# A nanobody against a Pseudokineococcus phosphate transport regulator

A glutamate projects from a helix of the target, a phosphate transport regulator from Pseudokineococcus, directly into the path of the nanobody's CDR2 loop. All structures and binding outcomes here are predictions, and none has been checked by experiment.

Target sequence: MRLRPRSQGSFPVLFGRVAGSVLAGAQVLAELLGGPAAARPALLARLVEAEHDADDAVHLVARRLTSTFGPPFARRDVQHLAQALDTCLDEITATARLVVVHRLETLPREVVDVAQVLVRQAELTVAAMPRVEQADRLAEYWVEVNRLDNRASEVLLGLRATTLDLAEQSGDLVRALRLRDVVERLEAATAAFERLAHVVETIALVEP

Starting nanobody: EVQLVESGGGLVQAGGSLRLSCVASGITVSKSALAWYRQPPGNERDWVATIVGPYTFYADSVKGRFTVSRDNAKNTLYLQMNSLEPEDTATYYCWDTIRGIWGQGTLVTVSS

Predicted starting complex, target first:
């Protein structure tokens, strides 16, 4: 099977495809966390499909890299960027899977708020990919992604505290442990976006 | 099935304006990551503008002259092009980043 020659495009277009799958995944996660528990298994299945689509797109990047003599920046950085994008989606999927497995029917508002932060980070990432070959022009991208990560970290720190307080008041330690696991997954997801933005920043410093 | 259909291209004198439309079906434009690209004659496609969530971004060559927007009720993406220059002559494409789908393109010719 030949690759799609006209949709292969440049590396920025291919990275845009991976980032697009990441955004789709973040949007499904936000819907999953903000909606009824009954809808979550179907939404998880859609998210797993987005993860497969992203894996395929990452493989296209890898194949394009092996056939290219002069990539836009170091081959290691191309692979790091593709892997960092994929990791964002992996953490998003892990969060959704954990919520379904733990059967957490009601979720604190903070969980939904952080899911929206992930959507914003994914949107910025999609917008950055067309200009990734001029990464020195993307300072506002990695600055804003970092600001959003700090915002999410503050929200999640507060949630950790209130989860412990509610567990103490209610005696429902199992729910508190399950919510703590969700908080840890959300922290990993926002951190994955920050690391992704750092990869872009590193490309900018090496490719002045 | 996702489809993107561009329209509004044509011949315009330098300094003039055009508004391109991209009517989307099978997606909700407010939840999509949409972009305009252009392909000058004999060249590769160049990124023009992106709209995603609350954010809009522009290539340096069009910043200040072009505005990307969307009308959610009409499920349509727009590109308002002002102060057109002969270098803006290209086929303009609408792009859905999430699904990797291009429209068929609309030709813009800017005469000097």
């Amino acid at each position: 099977m030949r690759l799609r020659p006209r949709s292969q495009g440049s590396f920025p277009v291919l990275f845009g495809r991976v980032a697009g799958s990441v955004l789709a995944g973040a949007q499904v996660l936000a819907e999953l966390l903000g909606g009824p528990a009954a809808a979550r298994p179907a939404l998880l299945a859609r998210l797993v499909e987005a993860e497969h689509d992203a894996d395929d797109a990452v493989h296209l990047v890898a194949r394009r890299l092996t056939s290219t003599f002069g990539p836009p920046f170091a081959r290691r950085d191309v692979q790091h960027l593709a892997q960092a994008l994929d990791t964002c989606l992996d953490e998003i999927t892990a969060t959704a899977r954990l919520v379904v497995v733990h059967r957490l029917e009601t979720l604190p508002r903070e969980v939904v708020d952080v899911a929206q932060v992930l959507v914003r980070q994914a949107e910025l990432t999609v917008a950055a990919m067309p200009r990734v070959e001029q990464a020195d022009r993307l300072a506002e991208y990695w600055v804003e992604v970092n600001r959003l990560d700090n915002r999410a970290s503050e929200v999640l720190l507060g949630l950790r505290a209130t989860t412990l307080d509610l567990a103490e008041q209610s005696g429902d330690l199992v729910r508190a442990l399950r919510l703590r696991d969700v908080v840890e997954r959300l922290e990993a997801a926002t951190a994955a976006f920050e690391r992704l933005a750092h990869v872009v920043e590193t490309i900018a410093l090496v490719e002045p | 099935e996702v489809q993107l259909v561009e329209s509004g291209g044509g011949l315009v004198q330098a300094g003039g304006s055009l508004r391109l439309s991209c009517v989307a079906s099978g997606i909700t434009v407010s939840k999509s990551a949409l972009a305009w690209y252009r392909q000058p004659p004999g060249n590769e496609r160049d990124w023009v503008a992106t709209i995603v969530g609350p954010y809009t971004f522009y290539a340096d060559s069009v910043k200040g002259r072009f505005t990307v927007s969307r009308d959610n009720a009409k499920n349509t993406l727009y590109l308002q092009m002002n102060s057109l220059e002969p270098e803006d002559t290209a086929t303009y494409y609408c792009w859905d980043t999430i699904r990797g789908i291009w429209g068929q393109g609309t030709l813009v010719t800017v005469s000097s």

Numbering runs sequentially along each chain and follows no antibody scheme. The glutamate is Glu123, and CDR2 covers it along with the target's Arg120, Leu124 and Ala127. CDR3 lies along a helical stretch from Val13 to Leu23, CDR1 meets Gln27, and the framework reaches the loop residues Pro130, Arg131 and Arg137.

All mutations are in the binder. Each design is built on and compared with the template, meaning the best sequence up to that point.

## CDR2 and the edge of CDR3

The first design is Y55V+F57L. The binder's Tyr55 rests against the target's Arg120, Glu123 and Leu124, while Phe57 covers Ala127. The pair underperforms the starting template in silico. Val55 now reaches only Ala127, and Leu57 touches Ala127 and Arg131. Giving up the surface that the tyrosine covered is a plausible cause, though the two mutations cannot be separated.

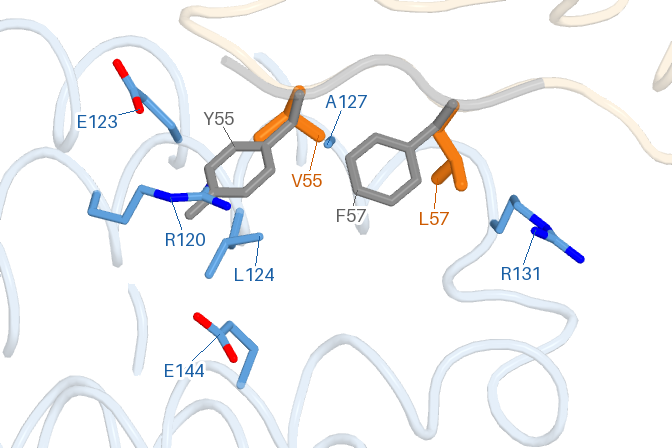
Y55V+F57L near the target's Arg120, Glu123, Leu124 and Ala127, with old side chains in gray, new ones in orange and target residues in blue. These views use one predicted model apiece and draw its polar contacts as dashes; the text follows the consensus of the predictions, so the two can differ.

G100S adds a side chain to a CDR3 glycine that only grazes the target's Arg17. Predicted affinity is lower. Ser100 leans on Arg17 and forms a hydrogen bond with it, so the contacts do not explain the loss. The loop may depend on the backbone freedom of glycine.

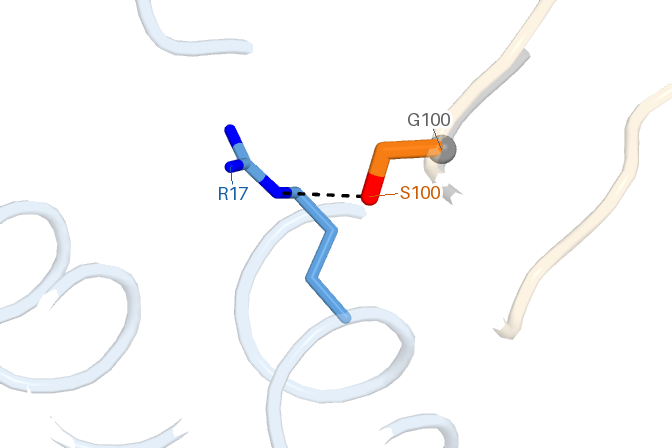
G100S beside the target's Arg17.

P54E+Y55R replaces Pro54, which lies against the target's Arg120, together with the tyrosine spanning Arg120, Glu123 and Leu124. The result is a predicted gain, and this design becomes the template. Glu54 has no lasting contact with the target, Arg55 sits against the like-charged Arg120, and the binder's Ala33 loses touch with Val126. Those contacts offer little explanation. A long cationic side chain may suit the nearby Glu123 and Glu144, but neither mutation can be credited alone.

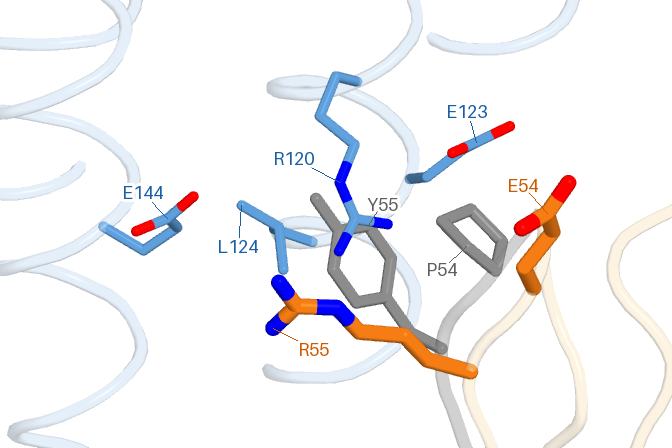
P54E+Y55R with the target's Arg120, Glu123, Leu124 and Glu144.

## The CDR2 turn and the center of CDR3

G53K+T97Q alters both loops. Gly53 skims the target's Glu123, and Thr97 fits against Gly16 and Val126. This design scores below the template. Lys53 lies along Glu123, Gln97 hydrogen-bonds to the backbone of Gly16 in place of the threonine's contacts, and the binder's Glu44 gains a salt bridge to the target's Arg64. Either larger side chain could be crowding a close fit, at a cost the new polar contacts do not repay.

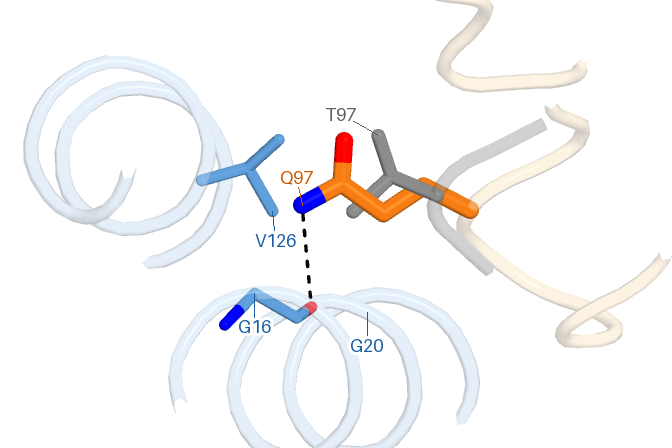
T97Q near the target's Gly16, Gly20 and Val126.

G53P changes only the glycine beside the target's Glu123. The predicted loss is large. The nanobody settles in a different position, with Pro53 against Gln27 and Val52 against Leu23. Its Lys31 loses a backbone hydrogen bond to Gln27, and Thr97 leaves Val126. Proline restricts the backbone severely and probably cannot reproduce the turn that glycine makes.

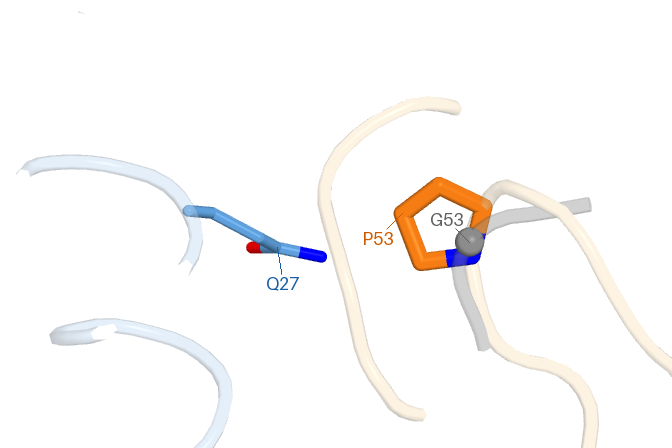
G53P by the target's Gln27, with the old binder laid onto the new pose.

G53Y puts an aromatic ring at the same lightly contacting position. It scores far below the template. Tyr53 merely brushes the target's Gln27, and the bond from Lys31 to Gln27 disappears. More distant contacts also go: the binder's Tyr37 leaves Val13, and Trp95 leaves Arg17. A side chain that does not fit this turn seems able to unsettle the whole interface.

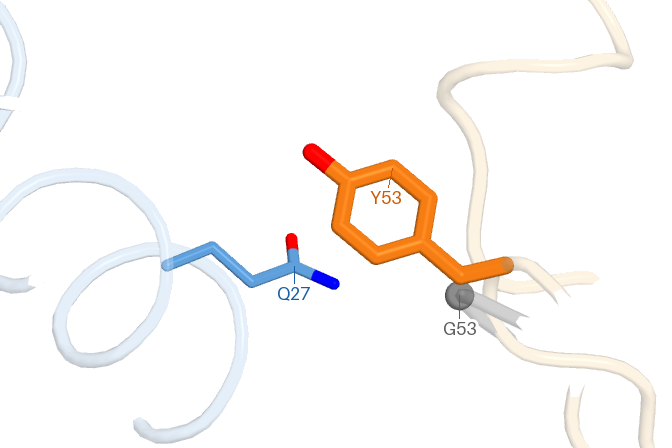
G53Y near the target's Gln27, with the old binder superimposed on the new pose.

I98L swaps one isomer for another in CDR3, where Ile98 sits on the target's Gly20 and Leu23. The leucine underperforms in silico. It keeps those contacts and adds Ala24, but the hydrogen bond from Lys31 to Gln27 is lost. Its different shape may nudge CDR1 away from the helix, so even a conservative mutation can have a cost elsewhere.

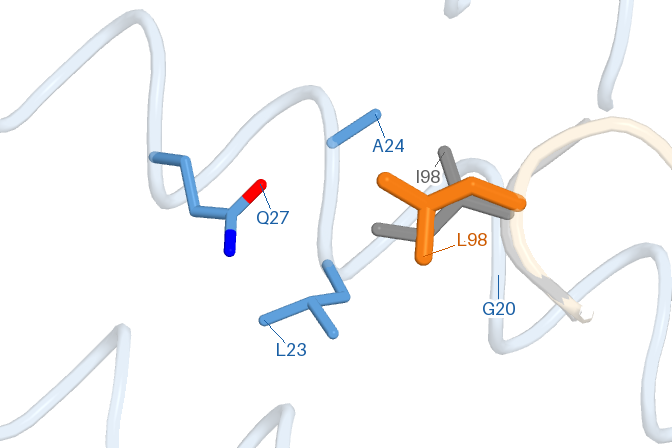
I98L against the target's Gly20, Leu23, Ala24 and Gln27.

T97A shortens the threonine that meets the target's Gly16 and Val126. Predicted affinity is higher, and the mutation joins P54E+Y55R in the template. Ala97 makes only light contact with Gly16, Arg17, Gly20 and Val126, while the binder's Ala33 returns to Val126. Glycines leave a helix surface flat and exposed, and a small residue opposite them probably lets the nanobody sit closer. That reading also fits the earlier loss in the design carrying Gln97.

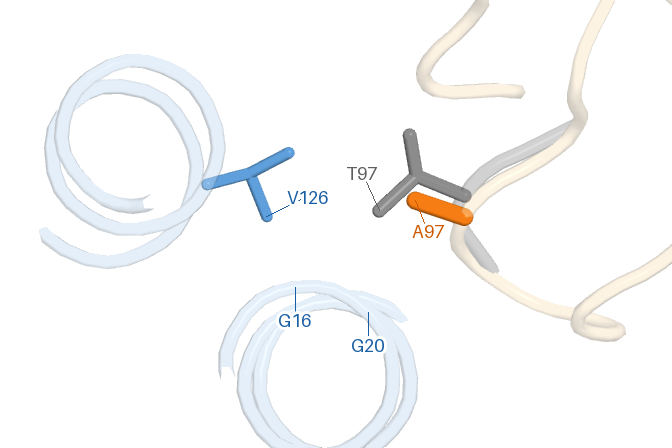
T97A facing the target's Gly16, Gly20 and Val126.

## The flank of CDR2 and CDR1

T50I makes a CDR2 threonine more hydrophobic at a spot where it just reaches the target's Pro130. The design scores level with the template and is not carried forward. Ile50 nestles against Val126 and Ala127, and the binder's Lys63 moves away from the like-charged Arg131. Both changes look helpful, and the contacts do not show why they bring no benefit.

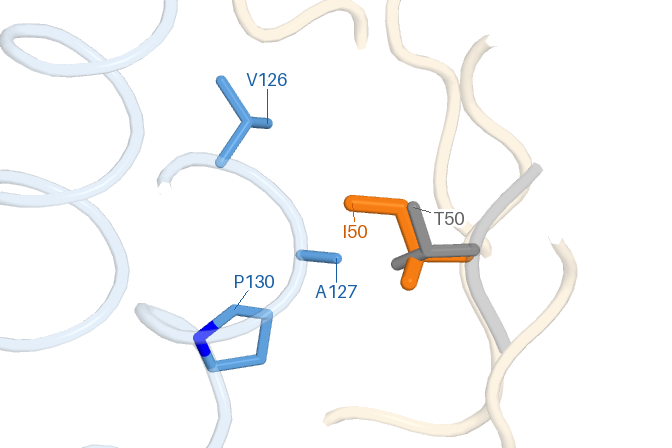
T50I with the target's Val126, Ala127 and Pro130.

K31Q removes a positive charge from CDR1, at the residue whose backbone bonds to the target's Gln27. Predicted affinity is essentially unchanged, and Lys31 stays. Gln31 makes the same hydrogen bond, as one would expect of an interaction that does not use the side chain.

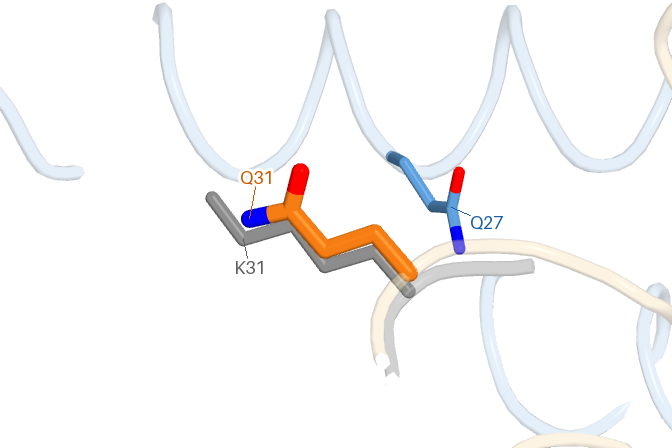
K31Q next to the target's Gln27.

## The Glu123 helix and the Gly20 patch

V52Y enlarges the valine that presses on the target's Glu123. It brings a large predicted loss. The nanobody can no longer be placed reliably on the target, so there are no new contacts to interpret. The likeliest reason is that a ring cannot fit in the space the valine occupies.

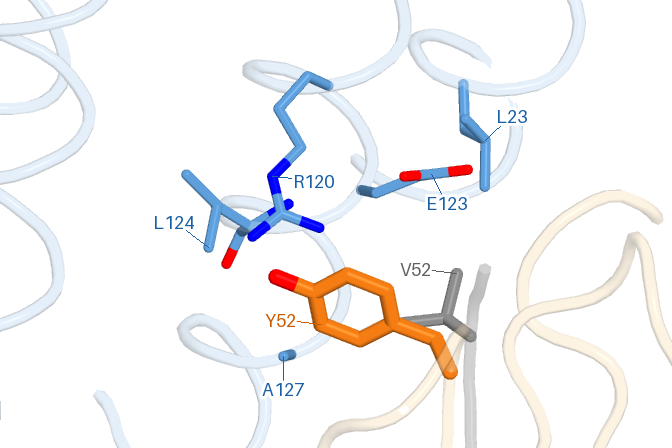
V52Y with the target's Leu23, Arg120, Glu123, Leu124 and Ala127.

V52I+I98V adds a carbon at the valine facing Glu123 and removes one from Ile98, which in this template covers the target's Gly20, Leu23 and Ala24. The combination scores below the template. The binder moves, with Ile52 touching Glu123 and Val126, and Val98 giving up Gly20. Its Glu44 pairs with the target's Arg64, but Arg55 leaves Leu124 and approaches the like-charged Arg120. The contacts from Lys31 to Gln27 and from Ala33 to Val126 also go. Either mutation could have caused the movement that probably underlies the loss.

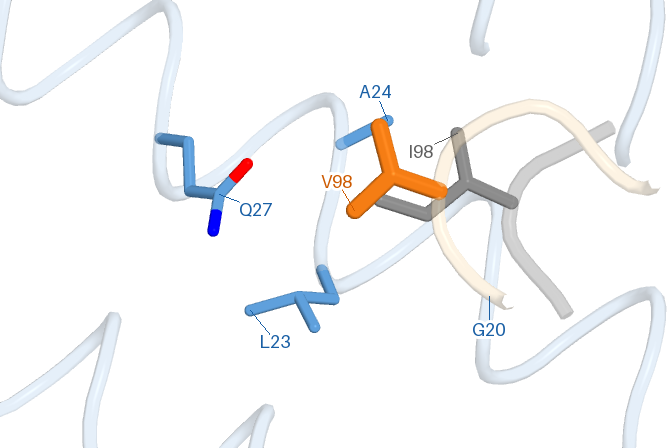
I98V near the target's Gly20, Leu23, Ala24 and Gln27.

F57N replaces the ring lying on the target's Ala127 with a small amide. There is no clear predicted gain or loss, and the template keeps Phe57. Asn57 hardly reaches Ala127, but the binder's Tyr58 backbone now hydrogen-bonds to Arg131, and Asp60 forms a salt bridge with the same arginine. These polar contacts may make up for the missing ring.

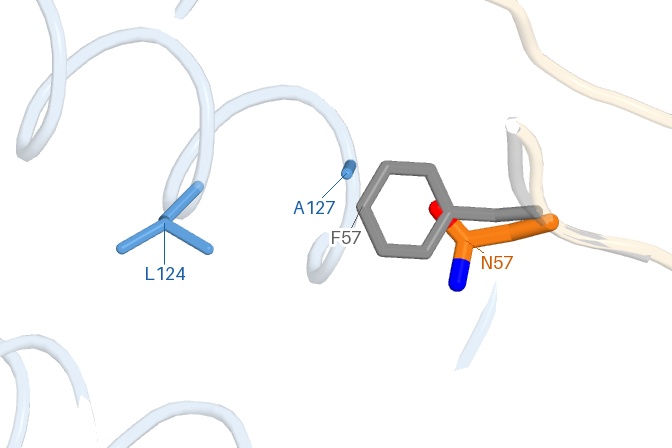
F57N beside the target's Leu124 and Ala127.

V52F+G53H introduces adjacent rings where Val52 presses on the target's Glu123 and Gly53 skims it. Predicted affinity is far lower, and no trustworthy binding arrangement emerges. The blame cannot be divided, but tyrosine alone at either position gives a similarly large loss, which suggests crowding.

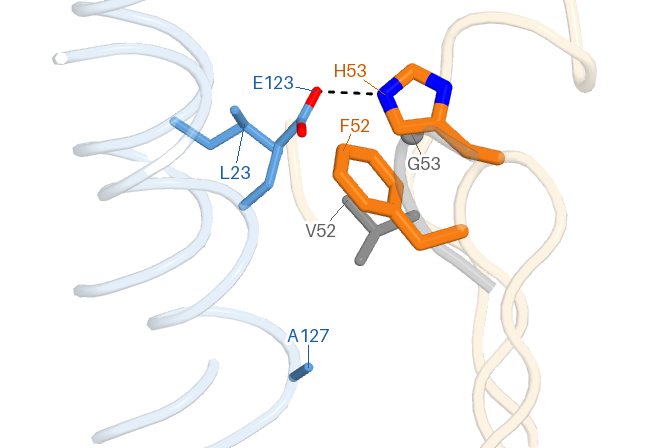
V52F+G53H with the target's Leu23, Glu123 and Ala127.

G53S makes a modest addition to the glycine at the edge of Glu123. The design underperforms the template in silico. Ser53 touches Glu123 just as lightly, while the binder's Arg55 loses Leu124 and Lys63 moves away from Arg131. Since even serine is unfavorable, the turn may need a backbone conformation specific to glycine as well as a lack of bulk.

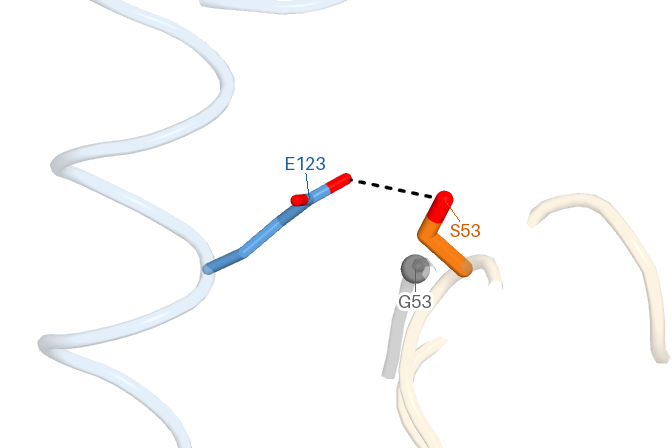
G53S by the target's Glu123.

I98H places a polar ring where isoleucine covers the target's Gly20, Leu23 and Ala24. It scores about the same as the template, which retains Ile98. His98 keeps Gly20 and Ala24, trades Leu23 for Ser21, and reaches the target's Asp53 with a hydrogen bond. The new bond plausibly offsets the lost hydrophobic contact.

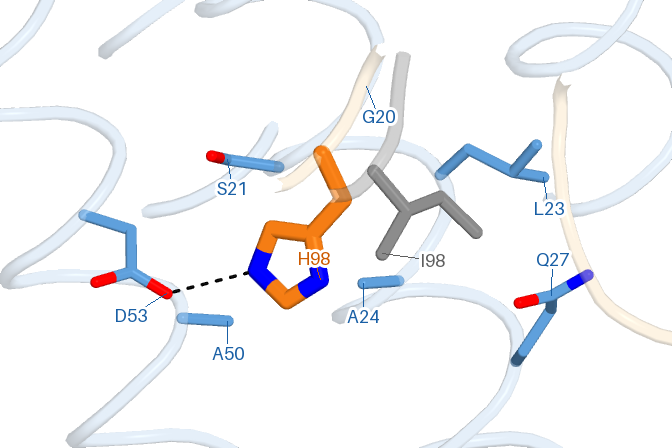
His98 from I98H among the target's Gly20, Ser21, Leu23, Ala24 and Asp53.

## What this target wants from a binder

The best design overall is P54E+Y55R+T97A. It far outperforms the starting nanobody in silico, and its interface is predicted with confidence.

Final sequence: EVQLVESGGGLVQAGGSLRLSCVASGITVSKSALAWYRQPPGNERDWVATIVGERTFYADSVKGRFTVSRDNAKNTLYLQMNSLEPEDTATYYCWDAIRGIWGQGTLVTVSS

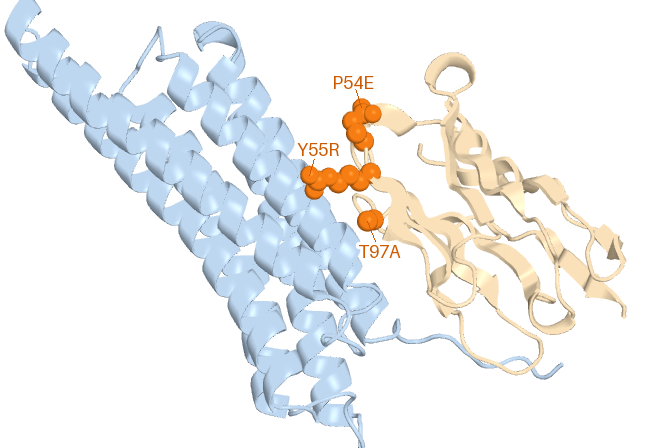
The final complex, with the target in pale blue, the binder in pale orange and side chains that differ from the start as orange spheres.

The predictions favor a close fit along the target's glycine-bearing helix. The binder's Trp95 covers Val13, Gly16 and Arg17, with Tyr37 and Trp102 also meeting Val13. Position 97 does best with a small alanine, and position 100 prefers glycine to serine. Position 98 suits isoleucine over Gly20, Leu23 and Ala24, although histidine does about as well.

Opposite the target's Glu123, the models favor a compact valine at binder position 52 and glycine at 53. Glu54 and Arg55 are supported as a pair, and in the final model Arg55 lies on Leu124 and forms a salt bridge with Glu144. Around this core, the binder's Ala33 meets Val126, Trp47 rests on Pro130 and Arg131, Asp60 pairs with Arg137, and the backbone of Lys31 bonds to Gln27. Positions 31, 50 and 57 each accept the single mutation tried there with little predicted effect.

The predictions argue most strongly against rings at binder positions 52 and 53, including proline at 53. They also discourage mutations that cost the hydrogen bond to Gln27, since every design seen to lose it scores lower, even when it gains contacts elsewhere.